The starting design is a 94-residue minibinder directed at the bacterial hydrogenase maturation factor HypA. Structure-based predictions, rather than experiments, supply every pose and binding effect described here.

Target sequence: MHEVSIAQSLIQILEDEMGQFENAHLKSVRVRVGELSGVVPDALLFAFEVCSKGTVADGAVLHIEEVSARGFCNVCKEEFQLEVPFLICPKCGTSDIEVLSGRELEIDNMDVENEE

Starting binder: HNIPINGGPGGGPLNLEEYVKRSPLSDLLSEAVVLYVQYRKRLEHVDDGRIKYIISDLRDKLAYLIKAFQLKLDSDENIARLVQEIVDFLKANQ

Structure prediction before any mutation:
């Protein structure tokens, strides 16, 4: 688990990005979090709220988009929904699968508001 | 104004994992934060006798983690703020 480290890194990136604006504040930021990431969304929200105080991200809303874990079975040749945390085909029980989604931990965008 | 944040090969979304600096202390604090959010959520259901037992167990685990952090927190303001927020919440909801 590393939600605190993620929040700190996110805030640093946002500070760097906001440095190019004058008289603006960060309204929100959107982050994609996969089911296989091991990140607890509520913990990340809390860590962001606390760590952002006194920074350019103070008062900003963190929007977390949770991304479903999906796999492809190399035996059945079918895409399926993973039963997290198991990396197993539900049809044939093989572990010979490819993870298509669910490992995401990505910044998508930020919403900036001018002071006017 | 919506501003994309791209940093991957081919201009794809920025992968936060590459920028995260993990430490044993920050990982342990993340465990405490997860326990705290579980504790807070369960306080909303105080009419269940089983909830009281679960809350007591979570409080004991948090107290242990907070004590461990206080022995190591002299130089990290973000960690100190996180610990203090949890301590203040626990005191307010005894």
């Amino acid at each position: 688990m590393h939600e605190v480290s993620i929040a700190q890194s996110l805030i640093q990136i946002l500070e760097d990005e906001m440095g190019q604006f004058e008289n603006a504040h960060l309204k929100s930021v959107r982050v994609r979090v996969g089911e296989l990431s091991g990140v607890v969304p509520d913990a990340l929200l809390f860590a962001f709220e606390v760590c952002s105080k006194g920074t350019v991200a103070d008062g900003a809303v963190l929007h977390i988009e949770e991304v479903s874990a999906r796999g492809f079975c190399n035996v059945c040749k079918e895409e399926f929904q993973l039963e997290v945390p198991f990396l197993i085909c539900p049809k044939c029980g093989t572990s010979d699968i490819e993870v298509l989604s669910g490992r995401e931990l990505e910044i998508d965008n930020m919403d900036v508001e001018n002071e006017e | 104004h919506n501003i994309p944040i791209n940093g991957g090969p081919g201009g794809g979304p920025l992968n936060l994992e590459e920028y995260v600096k993990r430490s044993p202390l920050s990982d342990l604090l993340s465990e405490a934060v997860v326990l705290y959010v579980q504790y807070r959520k369960r306080l909303e259901h105080v009419d269940d006798g089983r909830i009281k037992y679960i809350i007591s167990d979570l409080r004991d685990k948090l107290a242990y983690l907070i004590k461990a952090f206080q022995l190591k927190l002299d130089s990290d303001e973000n960690i100190a703020r996180l610990v203090q927020e949890i301590v203040d919440f626990l005191k307010a909801n005894q």

The binder's long N-terminal loop follows a target strand, pairing backbone to backbone between target L105 and V112, then crosses the helix that carries target S5, I6 and S9. Binder helix 1 lies over the target's N-terminus and reaches target D42, A43 and F46. Binder helix 3 meets target F46, V50 and C51.

## Step 1: L14I

L14I, in the binder's loop, is expected to enhance affinity. Leucine rests against target I107 and shares backbone hydrogen bonding with it. Isoleucine keeps these contacts and also reaches target I13, so its branching probably suits this hydrophobic patch beside the strand. The mutant becomes the incumbent.

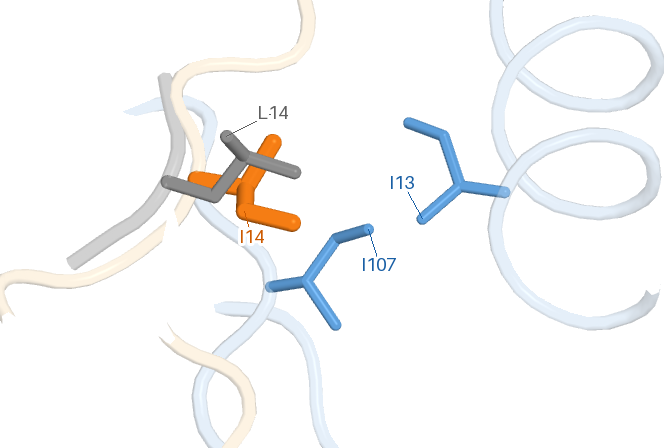
L14I with target I13 and I107; in the close-ups, the old side chain is gray, the new one orange and the target's residues blue. These views use one predicted model apiece and draw its polar contacts as dashes; the discussion ignores those that don't recur across predictions.

## Step 2: V20Y

V20Y is strongly disfavored by the calculation. Valine at this loop position nestles against target S5 and I6, whereas the tyrosine variant cannot be placed on the target with confidence. The large ring may simply not fit against the target helix. Valine stays.

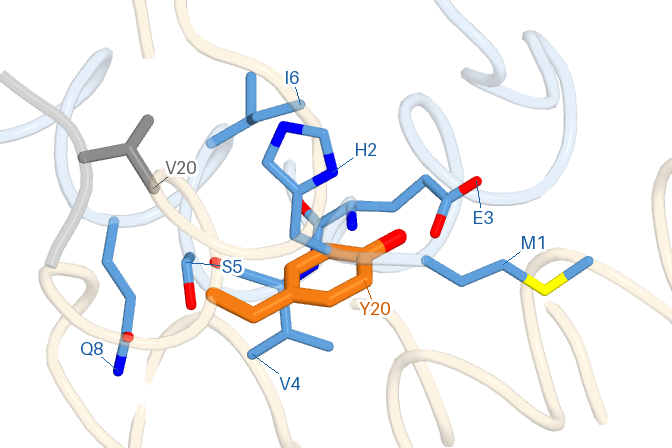
V20Y, laid onto the earlier design's pose, with target residues including H2, S5 and I6.

## Step 3: R22T

With R22T, predicted binding is sharply reduced. The loop arginine lies against target H2, and the threonine variant yields no reliable pose. A short, branched side chain may fail to reach the histidine or may disturb the loop, but the cause is uncertain. Arginine is retained.

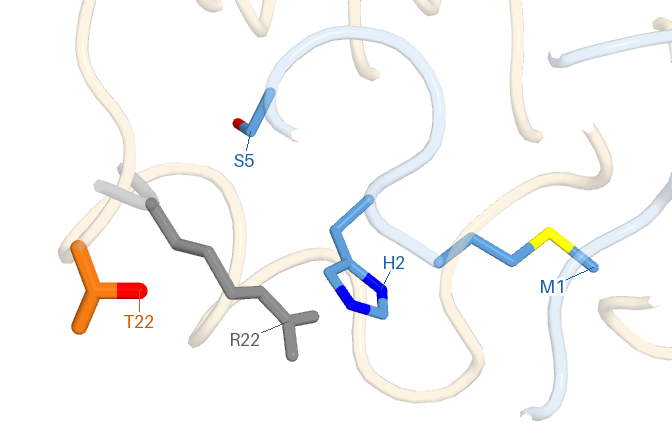
R22T, superimposed on the earlier design's pose, with target M1, H2 and S5.

## Step 4: L43K

L43K leaves predicted binding essentially unchanged. Neither side chain at this helix 1 position touches the target consistently, which may be why a charge is tolerated. Elsewhere, binder N78 gains a hydrogen bond to the target C51 backbone, while binder D76 loses one to target Q8. The incumbent stands.

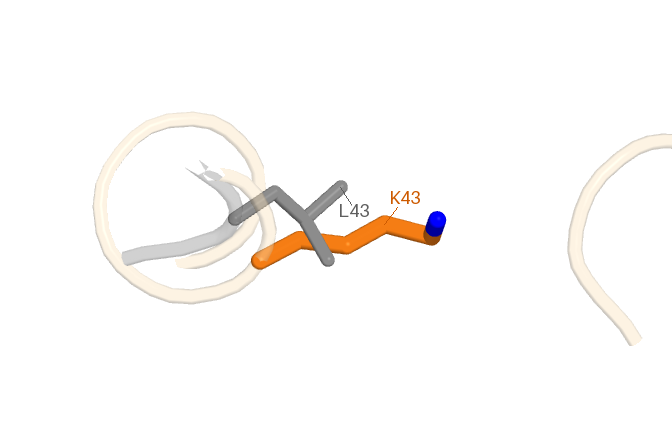
L43K, with no target residue near enough to be drawn.

## Step 5: Y36F

The modelled interface improves with Y36F, in helix 1. Both rings lie against target F46, so the contacts alone do not explain the gain. Removing the polar hydroxyl plausibly suits this hydrophobic surface. The incumbent now carries L14I+Y36F.

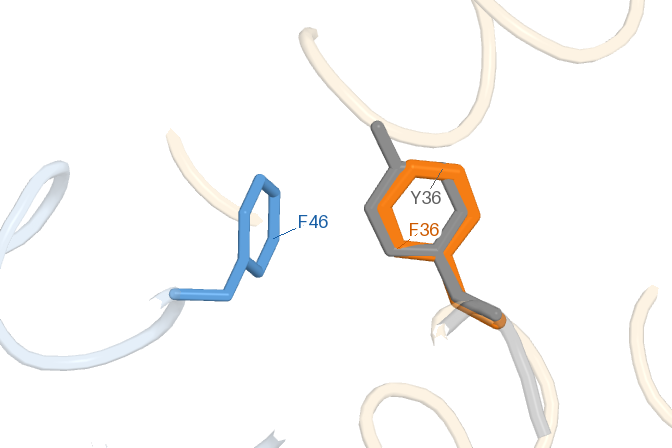
Y36F beside target F46.

## Step 6: V20A

V20A comes out level in the prediction and is not adopted. Alanine keeps contact with target S5 but no longer reaches I6. Binder L16 picks up target I6 and V31, perhaps compensating, while binder Y19 loses its backbone hydrogen bond to target S9. Position 20 appears to accept shrinking far more readily than enlargement.

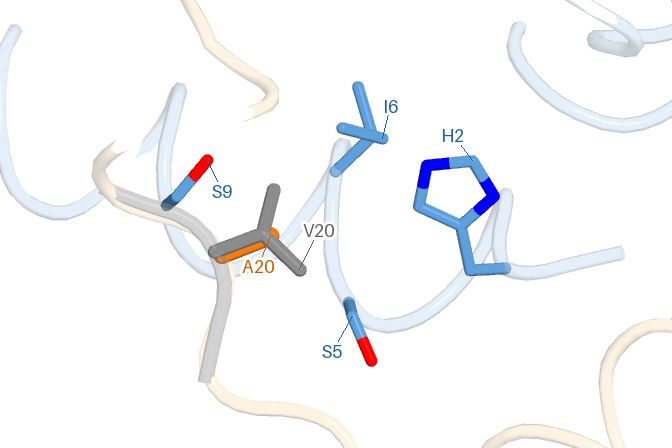
V20A with target H2, S5, I6 and S9.

## Step 7: S30G

S30G is expected to reduce affinity greatly. This helix 1 serine sits against target M1 and H2 and hydrogen-bonds to the backbone of target E3 and V4. Glycine only grazes M1 and E3, and binder E17 also loses its hydrogen bond to target H2. The serine hydroxyl probably anchors the exposed backbone at the start of the target helix, and glycine may loosen the binder's own helix as well. Serine remains.

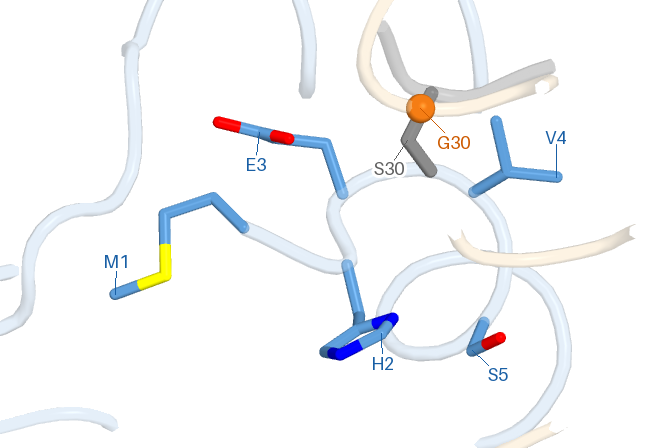
S30G with target M1 through S5.

## Step 8: L16I

The calculation is indifferent to L16I. Leucine at this loop position contacts target L10, L105 and I107. Isoleucine trades L10 for target V31 and E106, while keeping the other contacts and the backbone pairing with L105. Either branched hydrophobic residue seems adequate, and the incumbent keeps leucine.

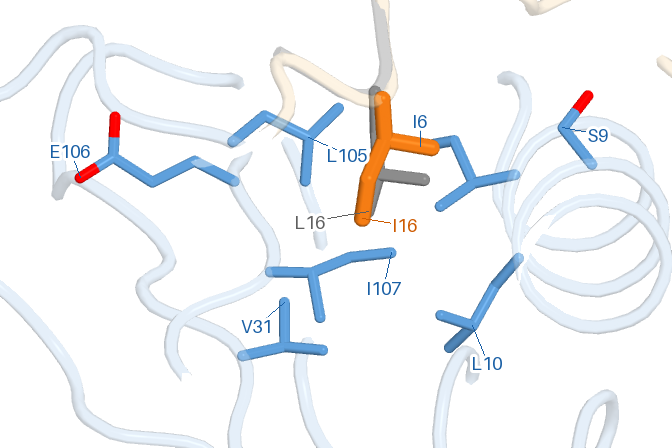
L16I with target residues including L10, V31, L105, E106 and I107.

## Step 9: L71N

L71N, in helix 2, comes out ahead in the prediction. Neither residue makes a lasting contact with the target, but the interface shifts. Helix 2 residues R59 and L62 now meet target F46, and binder A63 meets target V50. Meanwhile, binder N78 of helix 3 leaves target C51, binder E31 leaves target M1, and binder E17 lies less closely against target H2.

The benefit is probably indirect: replacing a hydrophobic residue with a polar one may alter how the helices assemble and which one faces the target. The incumbent becomes L14I+Y36F+L71N.

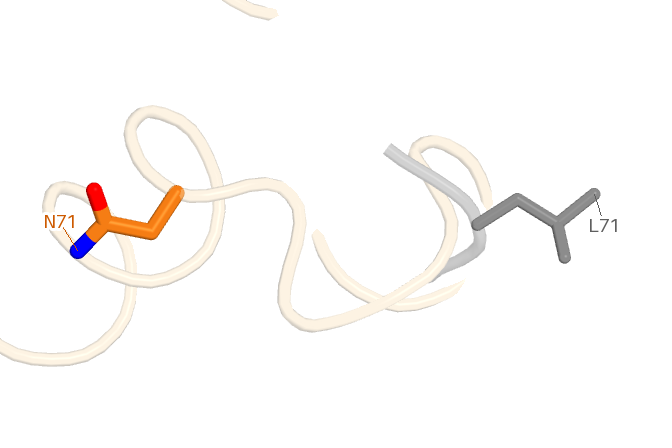
L71N, with the old binder laid onto the new pose and no target residue close enough to be drawn.

## Step 10: F69Y

Predicted binding is about the same with F69Y, which is not kept. In helix 2, phenylalanine touches target V4 and Q8, while tyrosine touches only Q8. Binder E17 and E31 regain close contact with target H2 and M1, respectively. The polar glutamine nearby may make the added hydroxyl acceptable.

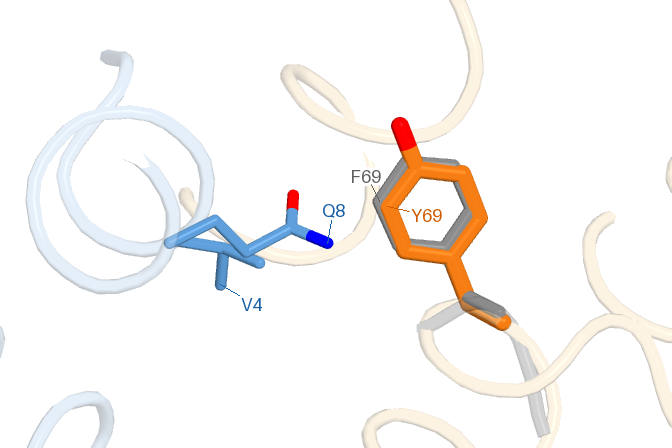
F69Y with target V4 and Q8.

## Step 11: S30E

The modelled interface deteriorates with S30E. Glutamate preserves serine's hydrogen bonds to the backbone of target E3 and V4, adds bonds to target S5 and makes broader contact overall. However, it places a negative charge near target E3. Binder S26 also loses its hydrogen bond to target S5, and binder E17 its bond to target H2. Repulsion and crowding likely outweigh the new contacts, and serine is kept.

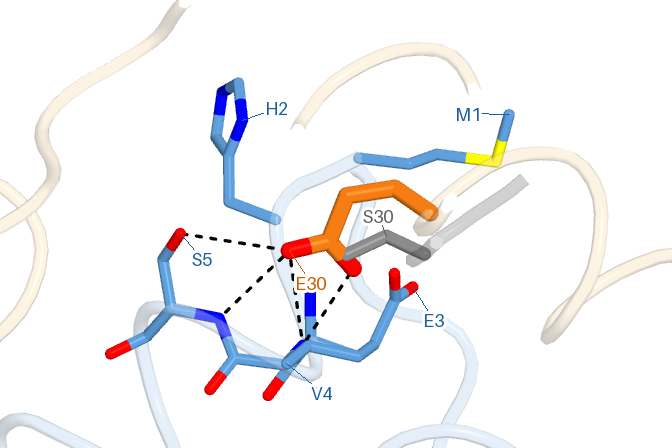
S30E with target M1, H2, E3, V4 and S5.

## Step 12: F36L

F36L is neither favored nor disfavored by the calculation. Leucine contacts target F46 as phenylalanine does, and binder E17 and E31 again close up on target H2 and M1. Together with Y36F, this suggests that nonpolar character matters more here than an aromatic ring. The incumbent retains phenylalanine.

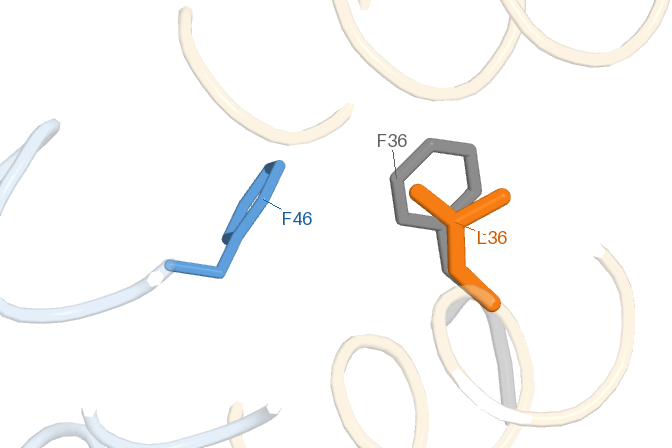
F36L next to target F46.

## Step 13: I5P

I5P has no appreciable effect on predicted binding and is set aside. Isoleucine, early in the loop, touches target E17 and M110, whereas proline lies against target I107 and D108. The backbone of binder N6 gains a hydrogen bond to target E17. This stretch seems able to settle in more than one way.

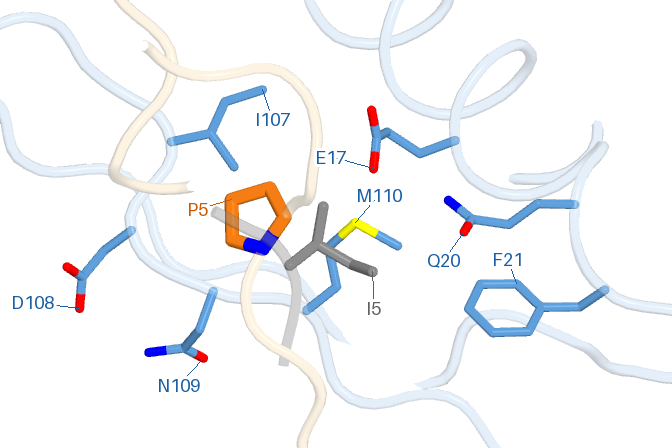
I5P with target residues including E17, I107, D108 and M110.

## Step 14: I3V

With I3V, the modelled interface holds steady. Like isoleucine, valine at this loop position contacts target F21, and it adds side-chain contact and backbone pairing with target M110. In helix 2, binder I66 loses target V4, and binder K67 loses its hydrogen bond to the target C51 backbone. The gains and losses may cancel, and the incumbent is unchanged.

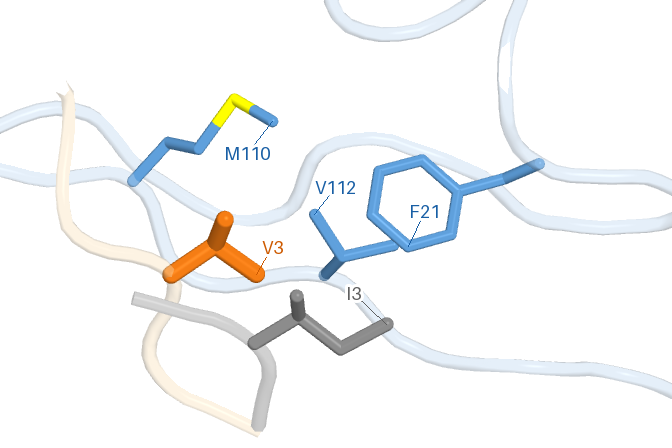
I3V with target F21, M110 and V112.

## Step 15: E17N

The binder mutation E17N is expected to leave affinity much as it is. The loop glutamate hydrogen-bonds to target H2, while the shorter, neutral asparagine rests against target L105 instead. That hydrogen bond therefore looks dispensable, and its loss alone is unlikely to account for the S30G and S30E results. Glutamate stays.

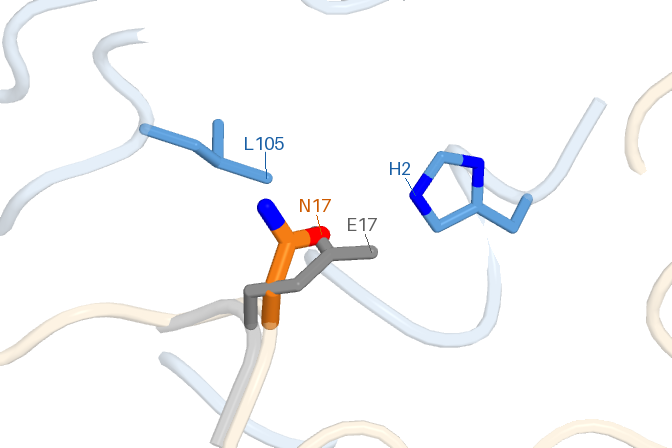
Binder E17N with target H2 and L105.

## Step 16: V20A

V20A, now on the incumbent that includes L71N, again leaves predicted binding about the same. As before, alanine keeps target S5 and gives up I6, which binder L16 takes over. Binder Y19 loses its hydrogen bond to target S9, and binder K21 and S26 lose theirs to target S5, though binder E17 and E31 gain contact with the target's N-terminus. The mutation is not carried forward.

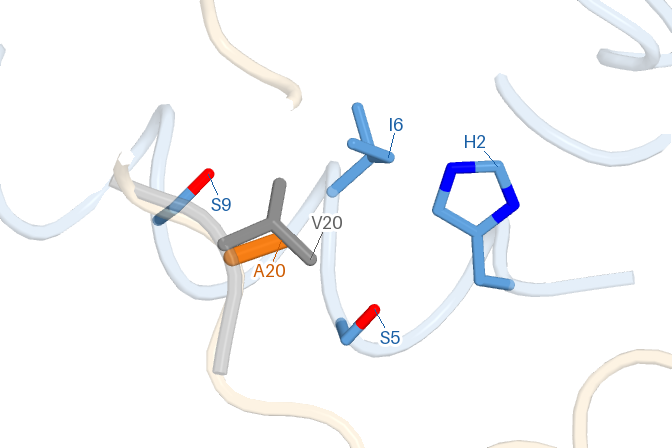
V20A with target H2, S5, I6 and S9.

## The resulting design

The best design is L14I+Y36F+L71N. It comes out far ahead of the start in the prediction, with a confidently modelled interface in which helix 2, rather than helix 3, covers target F46, V50 and C51.

Final binder: HNIPINGGPGGGPINLEEYVKRSPLSDLLSEAVVLFVQYRKRLEHVDDGRIKYIISDLRDKLAYLIKAFQNKLDSDENIARLVQEIVDFLKANQ

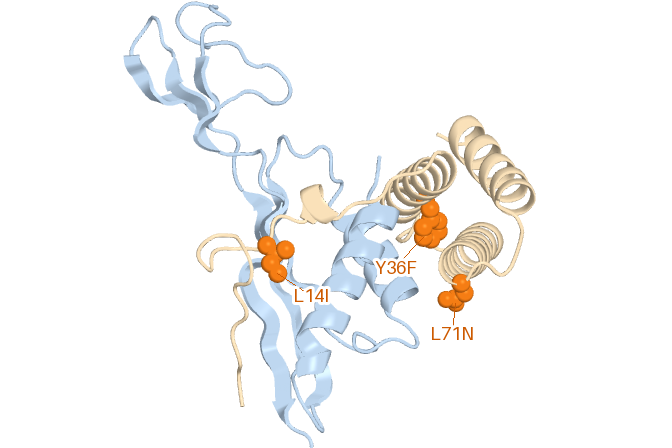
The whole final complex, with the target pale blue, the binder pale orange and the side chains that differ from the start as orange spheres.

## What the predictions favor

Along the target strand, the predictions favor backbone pairing backed by branched hydrophobic side chains: isoleucine at binder position 14, and leucine or isoleucine at 16. Over target F46, they favor a nonpolar residue at binder position 36, with phenylalanine ahead of tyrosine and leucine comparable to phenylalanine. Binder V33, L62 and I66 also cover this patch in the model, though none is varied. Away from the contact surface, asparagine is preferred to leucine at binder position 71. Binder positions 3, 5, 17, 43 and 69 tolerate the replacements tried.

The target's N-terminus and first helix appear the most demanding. There the predictions favor serine at binder position 30 to hydrogen-bond with the target backbone, arginine at 22 against target H2, and a small residue such as valine or alanine at 20. They argue against a bulky ring at 20, threonine at 22, and either removing the side chain at 30 or giving it a negative charge beside target E3.